# Fitting a minibinder to the greasy helices of CbpM

A helical surface rich in leucine and valine, interrupted by glutamate and glutamine, poses a chemical dilemma. A binder needs to shield the greasy side chains from water without stranding the polar ones away from hydrogen-bond partners. Our site on the bacterial chaperone modulatory protein CbpM is such a surface.

Target sequence: MVHRYFRLEEVLRDLEVDREFVRVLEVEEIIHPKLSSEGETVLSAEDVERVRLARVLMRELEVNLPGVEVVLHLREELLSLQRQFGEILEQLVQELRKELSRR

Starting binder: MPLSPEKKEKLKKFLKASADFLEAYKKAVEAYKELVFGPNGFQGSGEETAEKLAKFEEKLEENKKTLSELKEAFKELIS

Backbone model:
């Protein structure tokens, strides 16, 4: 079960975008589709979220493609900070488990 | 469960740094939402967009600073 990768056909249906939209994002290197072992085009969960956000920005907010790239960069900065905090919390939990096991 | 006075102080410092980080993160997220989805962000004039971008950059820099302080407090706590 590949829950971290999604078939392109499913993404197109679920996000209500066409292949041309996804291809534009690929050409601009906003997303990086891959081939599955069965030869199907698949997108990572992060790339699916990038497609979803790009659709909202371009269709509903009329943001141009360079603006989408800026937004995605700023989003990644926030996600990076969140990830680093989560890693600290995970390390804290591991240290606490060690202390409890020694007692 | 007795903690040494030194370990107790390091824990307090770590908890405060964690709270400061979370508060700064919330402010950075709010500035991001204003820039991206707000009426005067990317949908506004170039000058309005630049102003909202500068505001987000300020909050992001503050958040990065609180993260650095948190990392230092954590190192002291587990050393």
């Amino acid at each position: 079960m590949v829950h971290r990768y999604f078939r392109l056909e499913e993404v197109l249906r679920d996000l209500e975008v066409d292949r041309e939209f996804v291809r534009v994002l690929e050409v601009e290197e906003i997303i990086h589709p891959k081939l599955s072992s069965e030869g199907e085009t698949v997108l990572s969960a992060e790339d699916v979220e990038r497609v979803r956000l790009a659709r909202v920005l371009m269709r509903e907010l009329e943001v141009n493609l360079p603006g989408v790239e800026v937004v995605l960069h700023l989003r990644e900065e926030l996600l990076s900070l969140q990830r680093q905090f989560g890693e600290i919390l995970e390390q804290l939990v591991q240290e606490l488990r060690k202390e409890l096991s020694r007692r | 469960m007795p903690l040494s006075p030194e370990k107790k102080e390091k824990l307090k410092k770590f908890l405060k740094a964690s709270a400061d980080f979370l508060e700064a993160y919330k402010k950075a997220v709010e500035a991001y939402k204003e820039l991206v989805f707000g009426p005067n962000g990317f949908q506004g004039s170039g000058e309005e967009t630049a102003e909202k971008l500068a505001k987000f950059e300020e909050k992001l820099e503050e958040n990065k600073k609180t993260l650095s302080e948190l990392k230092e407090a954590f190192k002291e706590l587990i050393s």

The 79-residue binder has two helices joined by a loop. Every structure and binding outcome here comes from computation, not measurement. Each mutant is built on and compared with the reference, the best design so far.

## 1. M1D and Q43F

Q: Binder Met1 has no steady target contact, while loop residue Gln43 rests on target Leu61. What happens to binding with M1D and Q43F?

A: It likely goes down, so both are dropped. Neither new residue holds a contact, and losing the one with Leu61 may be the cost.

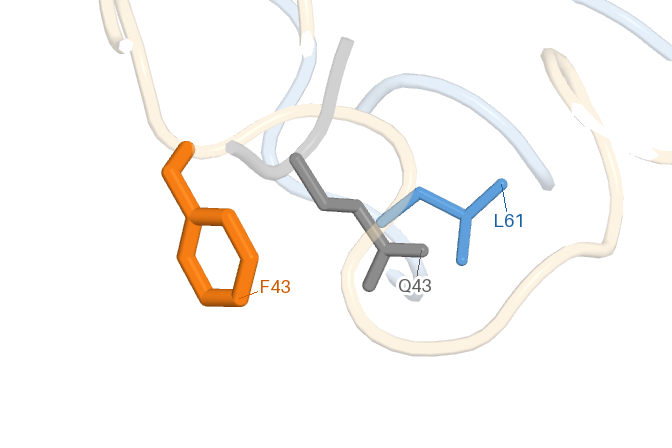
Q43F beside target Leu61, with the old side chain gray, the new one orange and the target blue. In every panel, a dashed line is a polar contact in that particular model; the text goes by what most predictions agree on, which may be fewer bonds.

## 2. L35V and F56Y

Q: Binder Leu35, in helix 1, grazes target Leu74, and Phe56, in helix 2, covers target Leu74 and Leu78. Are L35V and F56Y likely to hurt the interaction?

A: No, they should actually help, and this mutant becomes the reference. Val35 still grazes Leu74. Tyr56 keeps the packing and hydrogen-bonds to target Glu77 and the Leu74 backbone, although binder Lys64 loses its salt bridge to Glu77. The added hydroxyl is a plausible cause, but neither mutation is tested alone.

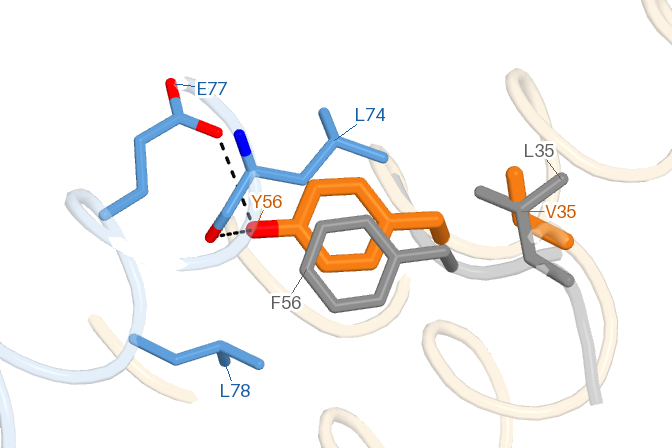
F56Y and L35V with target Leu74, Glu77 and Leu78.

## 3. N40S and L60H

Q: Binder Asn40, in the loop, has no lasting contact, and Leu60, in helix 2, leans on target Glu77. What do N40S and L60H do to affinity?

A: They are predicted to leave it about the same, so the reference stands. Ser40 stays unengaged, while His60 also reaches target Leu81, to no evident benefit.

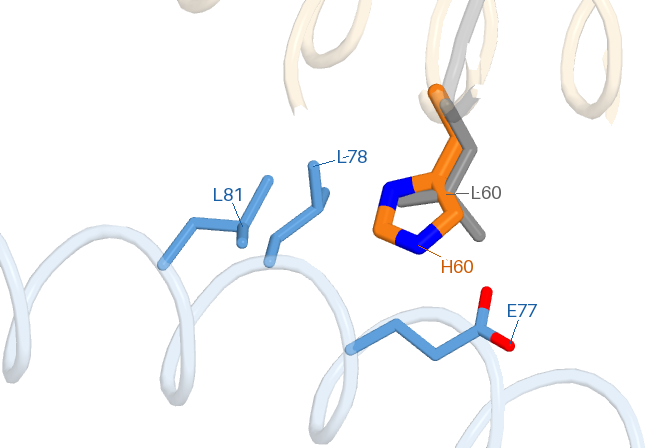
L60H with target Glu77, Leu78 and Leu81.

## 4. V29S and F37W

Q: In binder helix 1, Val29 brushes target Leu78 and Phe37 meets target Leu61. If the binder carried V29S and F37W, would binding get stronger?

A: No, it would probably stay level, and neither is kept. Ser29 still brushes Leu78, and Trp37 adds target Leu53 and Val56. More contact need not mean a better design.

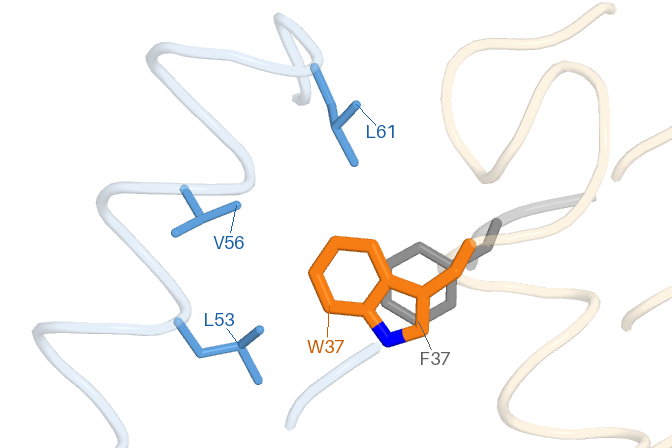
F37W with target Leu53, Val56 and Leu61.

## 5. Y56F and F74M

Q: Binder Tyr56 hydrogen-bonds to target Leu74 and Glu77, while Phe74, late in helix 2, sits against target Ile88, Gln91 and Leu92. Suppose Y56F and F74M go in: what happens?

A: Predicted binding decreases, and the reference stays. Met74 keeps the same partners, but Phe56 cannot make tyrosine's hydrogen bonds. That again suggests the hydroxyl matters, though methionine may contribute to the loss.

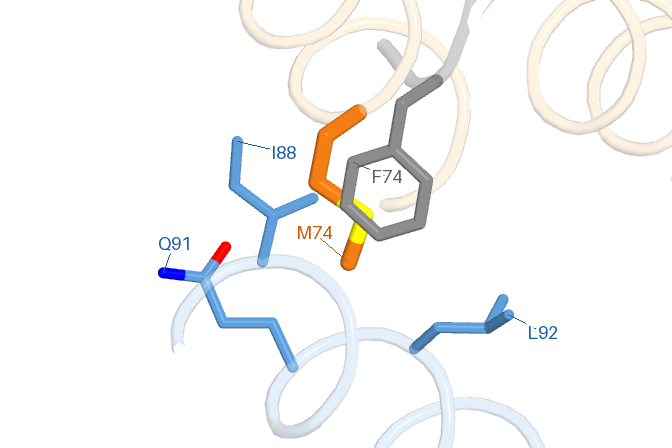
F74M with target Ile88, Gln91 and Leu92.

## 6. K26G and Y32S

Q: In binder helix 1, Lys26 has no steady partner, while Tyr32 nestles among target Val71, Leu74, Arg75 and Leu78. Do K26G and Y32S strengthen binding?

A: No, modelled binding gets far weaker, with no trustworthy placement of the binder. Serine probably leaves a gap where the ring was, and glycine may loosen the helix.

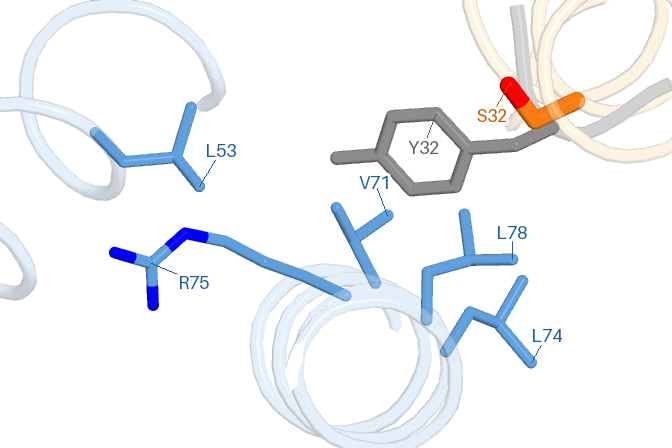
Y32S, overlaid on the reference pose, with target Leu53, Val71, Leu74, Arg75 and Leu78.

## 7. L60M and N63F

Q: In binder helix 2, Leu60 touches target Glu77 and Asn63 touches target Leu81. What happens to binding with L60M and N63F?

A: It likely drops sharply, and the complex is too uncertain to read contacts from. Phenylalanine may be too bulky for asparagine's place.

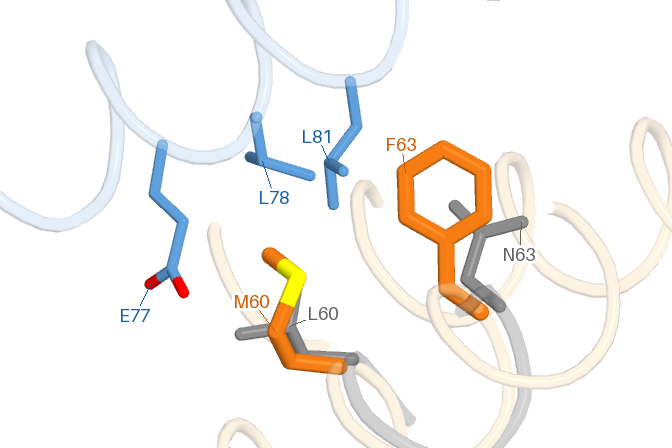
L60M and N63F with target Glu77, Leu78 and Leu81.

## 8. A28W and V36I

Q: In binder helix 1, Ala28 just reaches target Leu78 and Val36 presses on target Val71. Might A28W and V36I hurt the interaction?

A: Yes, they likely hurt it badly, and no reliable pose emerges. Both add bulk, tryptophan especially, so crowding is a reasonable guess.

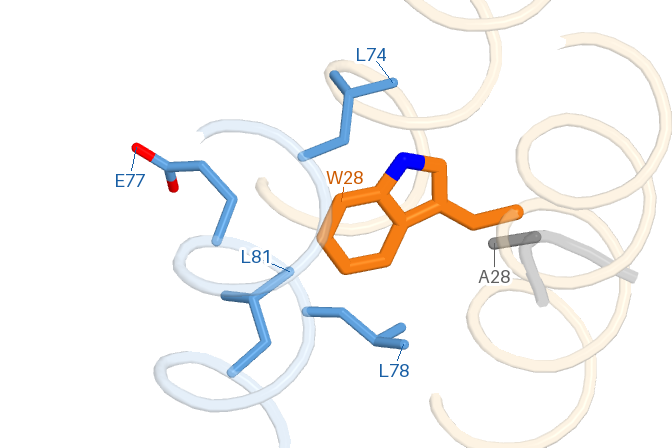
A28W with target Leu74, Glu77, Leu78 and Leu81.

## 9. Y56V and K71T

Q: Binder Tyr56 engages target Leu74, Glu77 and Leu78, and Lys71, also in helix 2, hydrogen-bonds to target Gln84. What do Y56V and K71T do to affinity?

A: They greatly reduce predicted affinity. Val56 touches only Leu74, and Thr71 merely skims target Ile88. Losing the ring and the hydrogen bonds at both positions probably explains the fall.

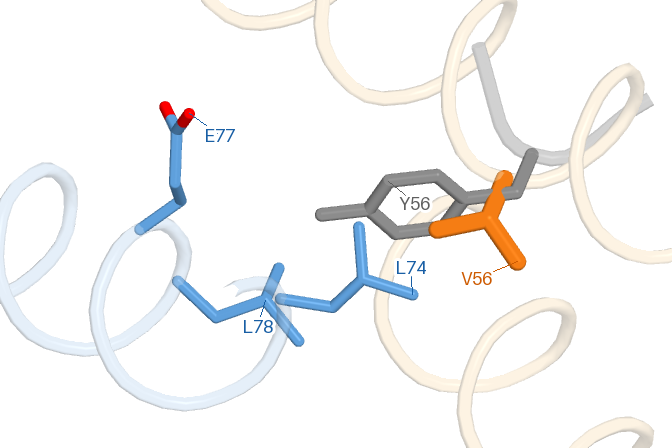
Y56V with target Leu74, Glu77 and Leu78.

## 10. L60F and K71E

Q: Binder Leu60 lies against target Glu77, and binder Lys71 bonds to target Gln84. Would L60F and K71E make binding stronger?

A: No, it is expected to weaken instead. Phe60 adds target Leu81, but Glu71 loses the Gln84 bond, which may outweigh the extra packing.

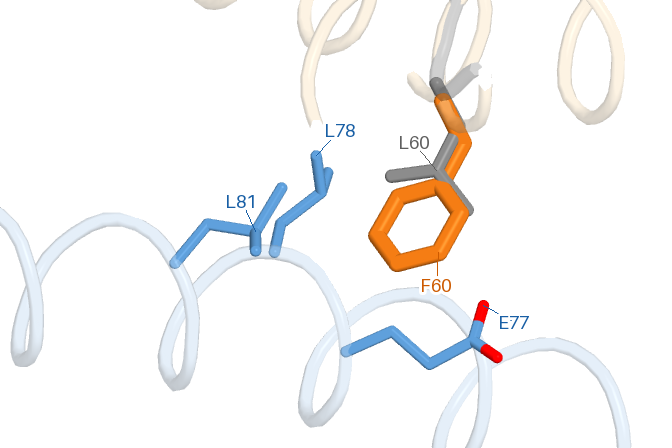
L60F with target Glu77, Leu78 and Leu81.

## 11. F21I and L60F

Q: Binder Phe21, in helix 1, covers target Leu81 and Phe85, while binder Leu60 meets target Glu77. Introduce F21I and L60F, and what happens?

A: Computed binding decreases steeply, leaving no dependable pose. The previous mutant still docks with Phe60, so suspicion falls on losing the Phe21 ring.

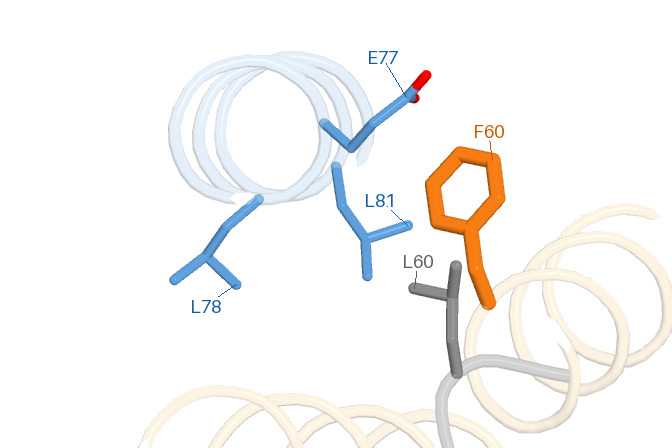
L60F near target Glu77, Leu78 and Leu81.

## 12. P39L and N40S

Q: The reference is still mutant 2. Its Pro39, ending helix 1, and Asn40, starting the loop, make no steady target contact. Do P39L and N40S strengthen binding?

A: Yes, predicted binding strengthens, giving a new reference. Leu39 packs against target Gly67 and Val70. Ser40 meets target Leu61, and binder Gly41 forms a backbone-to-backbone hydrogen bond with it, while binder Phe37 and Phe42 give up some contacts. Replacing rigid proline may let the loop resettle. N40S brings no apparent gain in mutant 3, but the two could cooperate here.

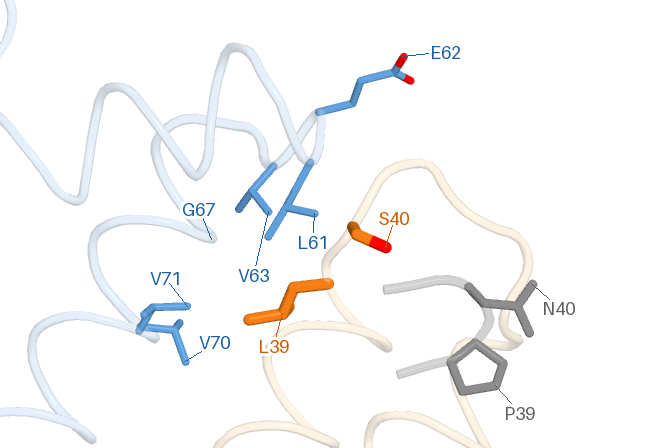
P39L and N40S, with the old binder overlaid on the new pose, near target Leu61, Gly67 and Val70.

## 13. S18T and Y25L

Q: In binder helix 1, Ser18 grazes target Phe85, and Tyr25 spans target Leu78 and Gln82. What happens to binding with S18T and Y25L?

A: It likely stays put, and so does the reference. Thr18 sits more fully on Phe85, while Leu25 retains only Gln82. The gain and loss may cancel.

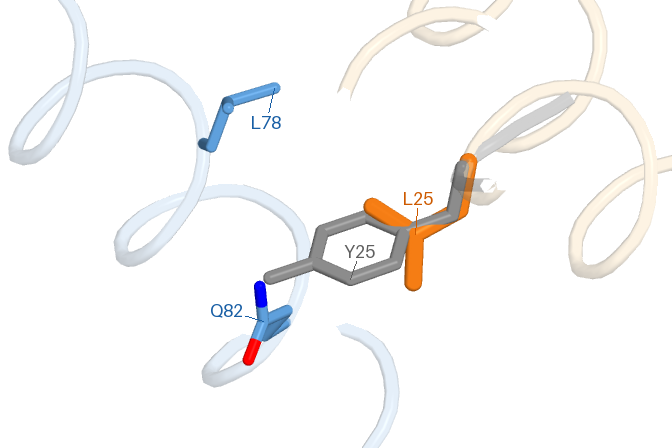
Y25L with target Leu78 and Gln82.

## 14. F21L and K71D

Q: Binder Phe21 rests on target Leu81 and Phe85, and binder Lys71 bonds to target Gln84. Are F21L and K71D likely to hurt?

A: Yes, the predicted loss is large, and the binder's placement becomes uncertain. Leucine lacks the ring's broad face, and aspartate is short and cannot donate lysine's hydrogen bond. Either could be responsible.

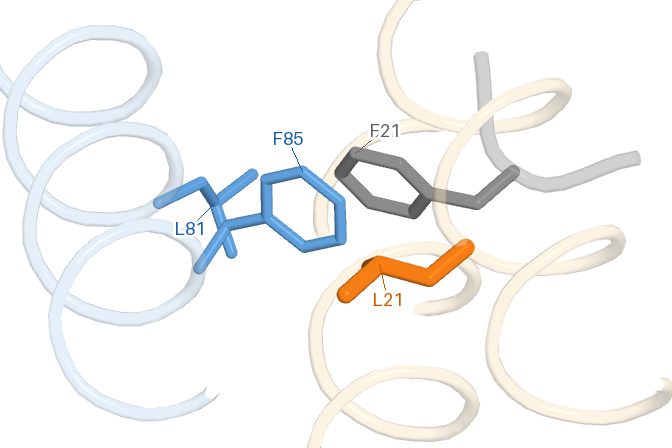
F21L with target Leu81 and Phe85.

## 15. K16Q and E58V

Q: Binder Lys16, in helix 1, and Glu58, in helix 2, have no lasting target partners. What do K16Q and E58V do to affinity?

A: They probably leave it alone, and neither is kept. The replacements also stay off the interface.

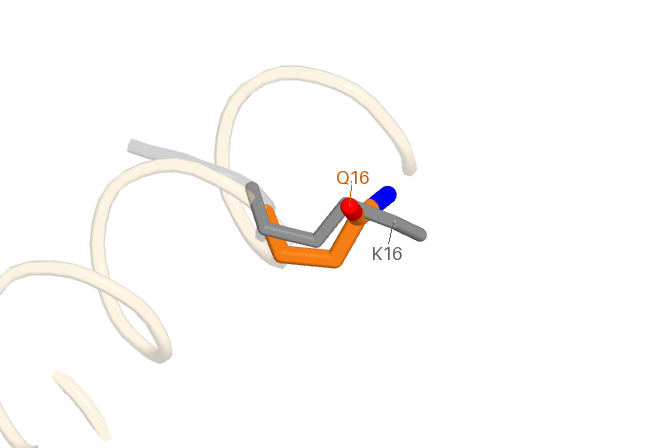
K16Q, with no target residue close enough to draw.

## 16. F42D and L60H

Q: Binder Phe42, in the loop, touches target Leu61, and binder Leu60 touches target Glu77. With F42D and L60H, would binding get stronger?

A: No, modelled binding stays about the same, and the reference holds. Asp42 lets go of the target, while His60 again adds target Leu81. The Phe42 ring may be dispensable in this loop.

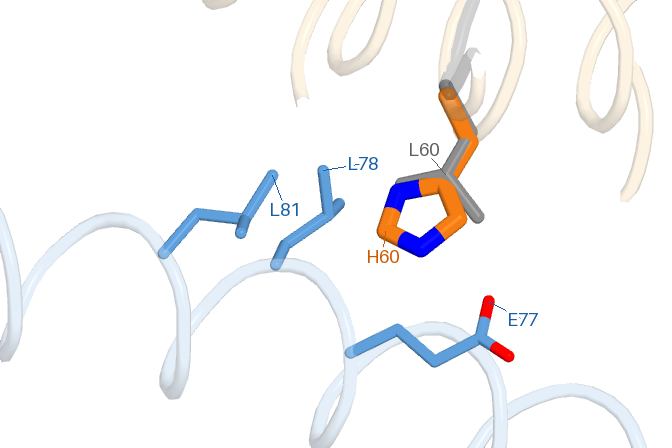
L60H near target Glu77, Leu78 and Leu81.

## 17. L22V and F74W

Q: Binder Leu22, in helix 1, meets target Phe85, and binder Phe74 covers target Ile88, Gln91 and Leu92. Suppose L22V and F74W go in: what happens?

A: Predicted binding stays put, so neither is adopted. Val22 keeps Phe85. Trp74 adds a hydrogen bond to Gln91 and reaches target Glu95, but binder Ile78 loses its Glu95 contact, perhaps offsetting the gain.

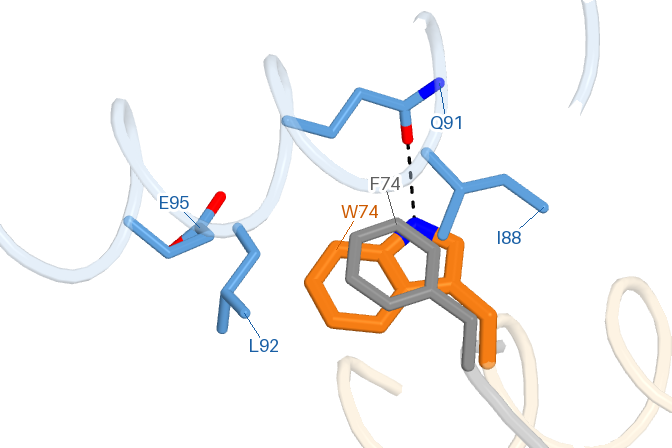
F74W with target Ile88, Gln91, Leu92 and Glu95.

## What CbpM wants from a binder

The best design is mutant 12, carrying L35V, P39L, N40S and F56Y. It is predicted to bind far better than the start, with a confidently modelled interface.

Final binder: MPLSPEKKEKLKKFLKASADFLEAYKKAVEAYKEVVFGLSGFQGSGEETAEKLAKYEEKLEENKKTLSELKEAFKELIS

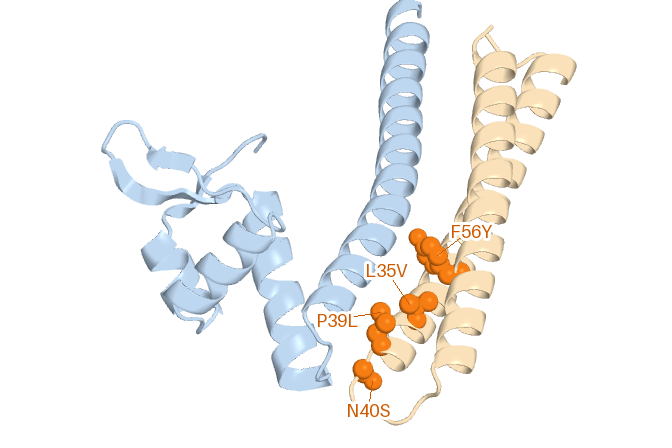
The final complex, with the target pale blue, the binder pale orange and the changed side chains as orange spheres.

The predictions favor binder aromatics along the target's greasy stripe: Tyr32 among target Val71, Leu74 and Leu78, and Phe21 on target Leu81 and Phe85. They also favor hydrogen-bond donors for its polar residues, with binder Tyr56 facing target Glu77 and binder Lys71 facing target Gln84. At the binder's turn, they prefer hydrophobic Leu39 and small Ser40, with the loop backbone bonded to target Leu61.

Because mutations come in pairs, these assignments are inferences. Binder positions 22, 25, 37 and 42 appear to tolerate some change, as do 60 with histidine and 74 with tryptophan. The predictions argue against removing the rings at 21, 32 or 56, putting short or acidic residues at 71, and forcing bulky aromatics into 28 or 63.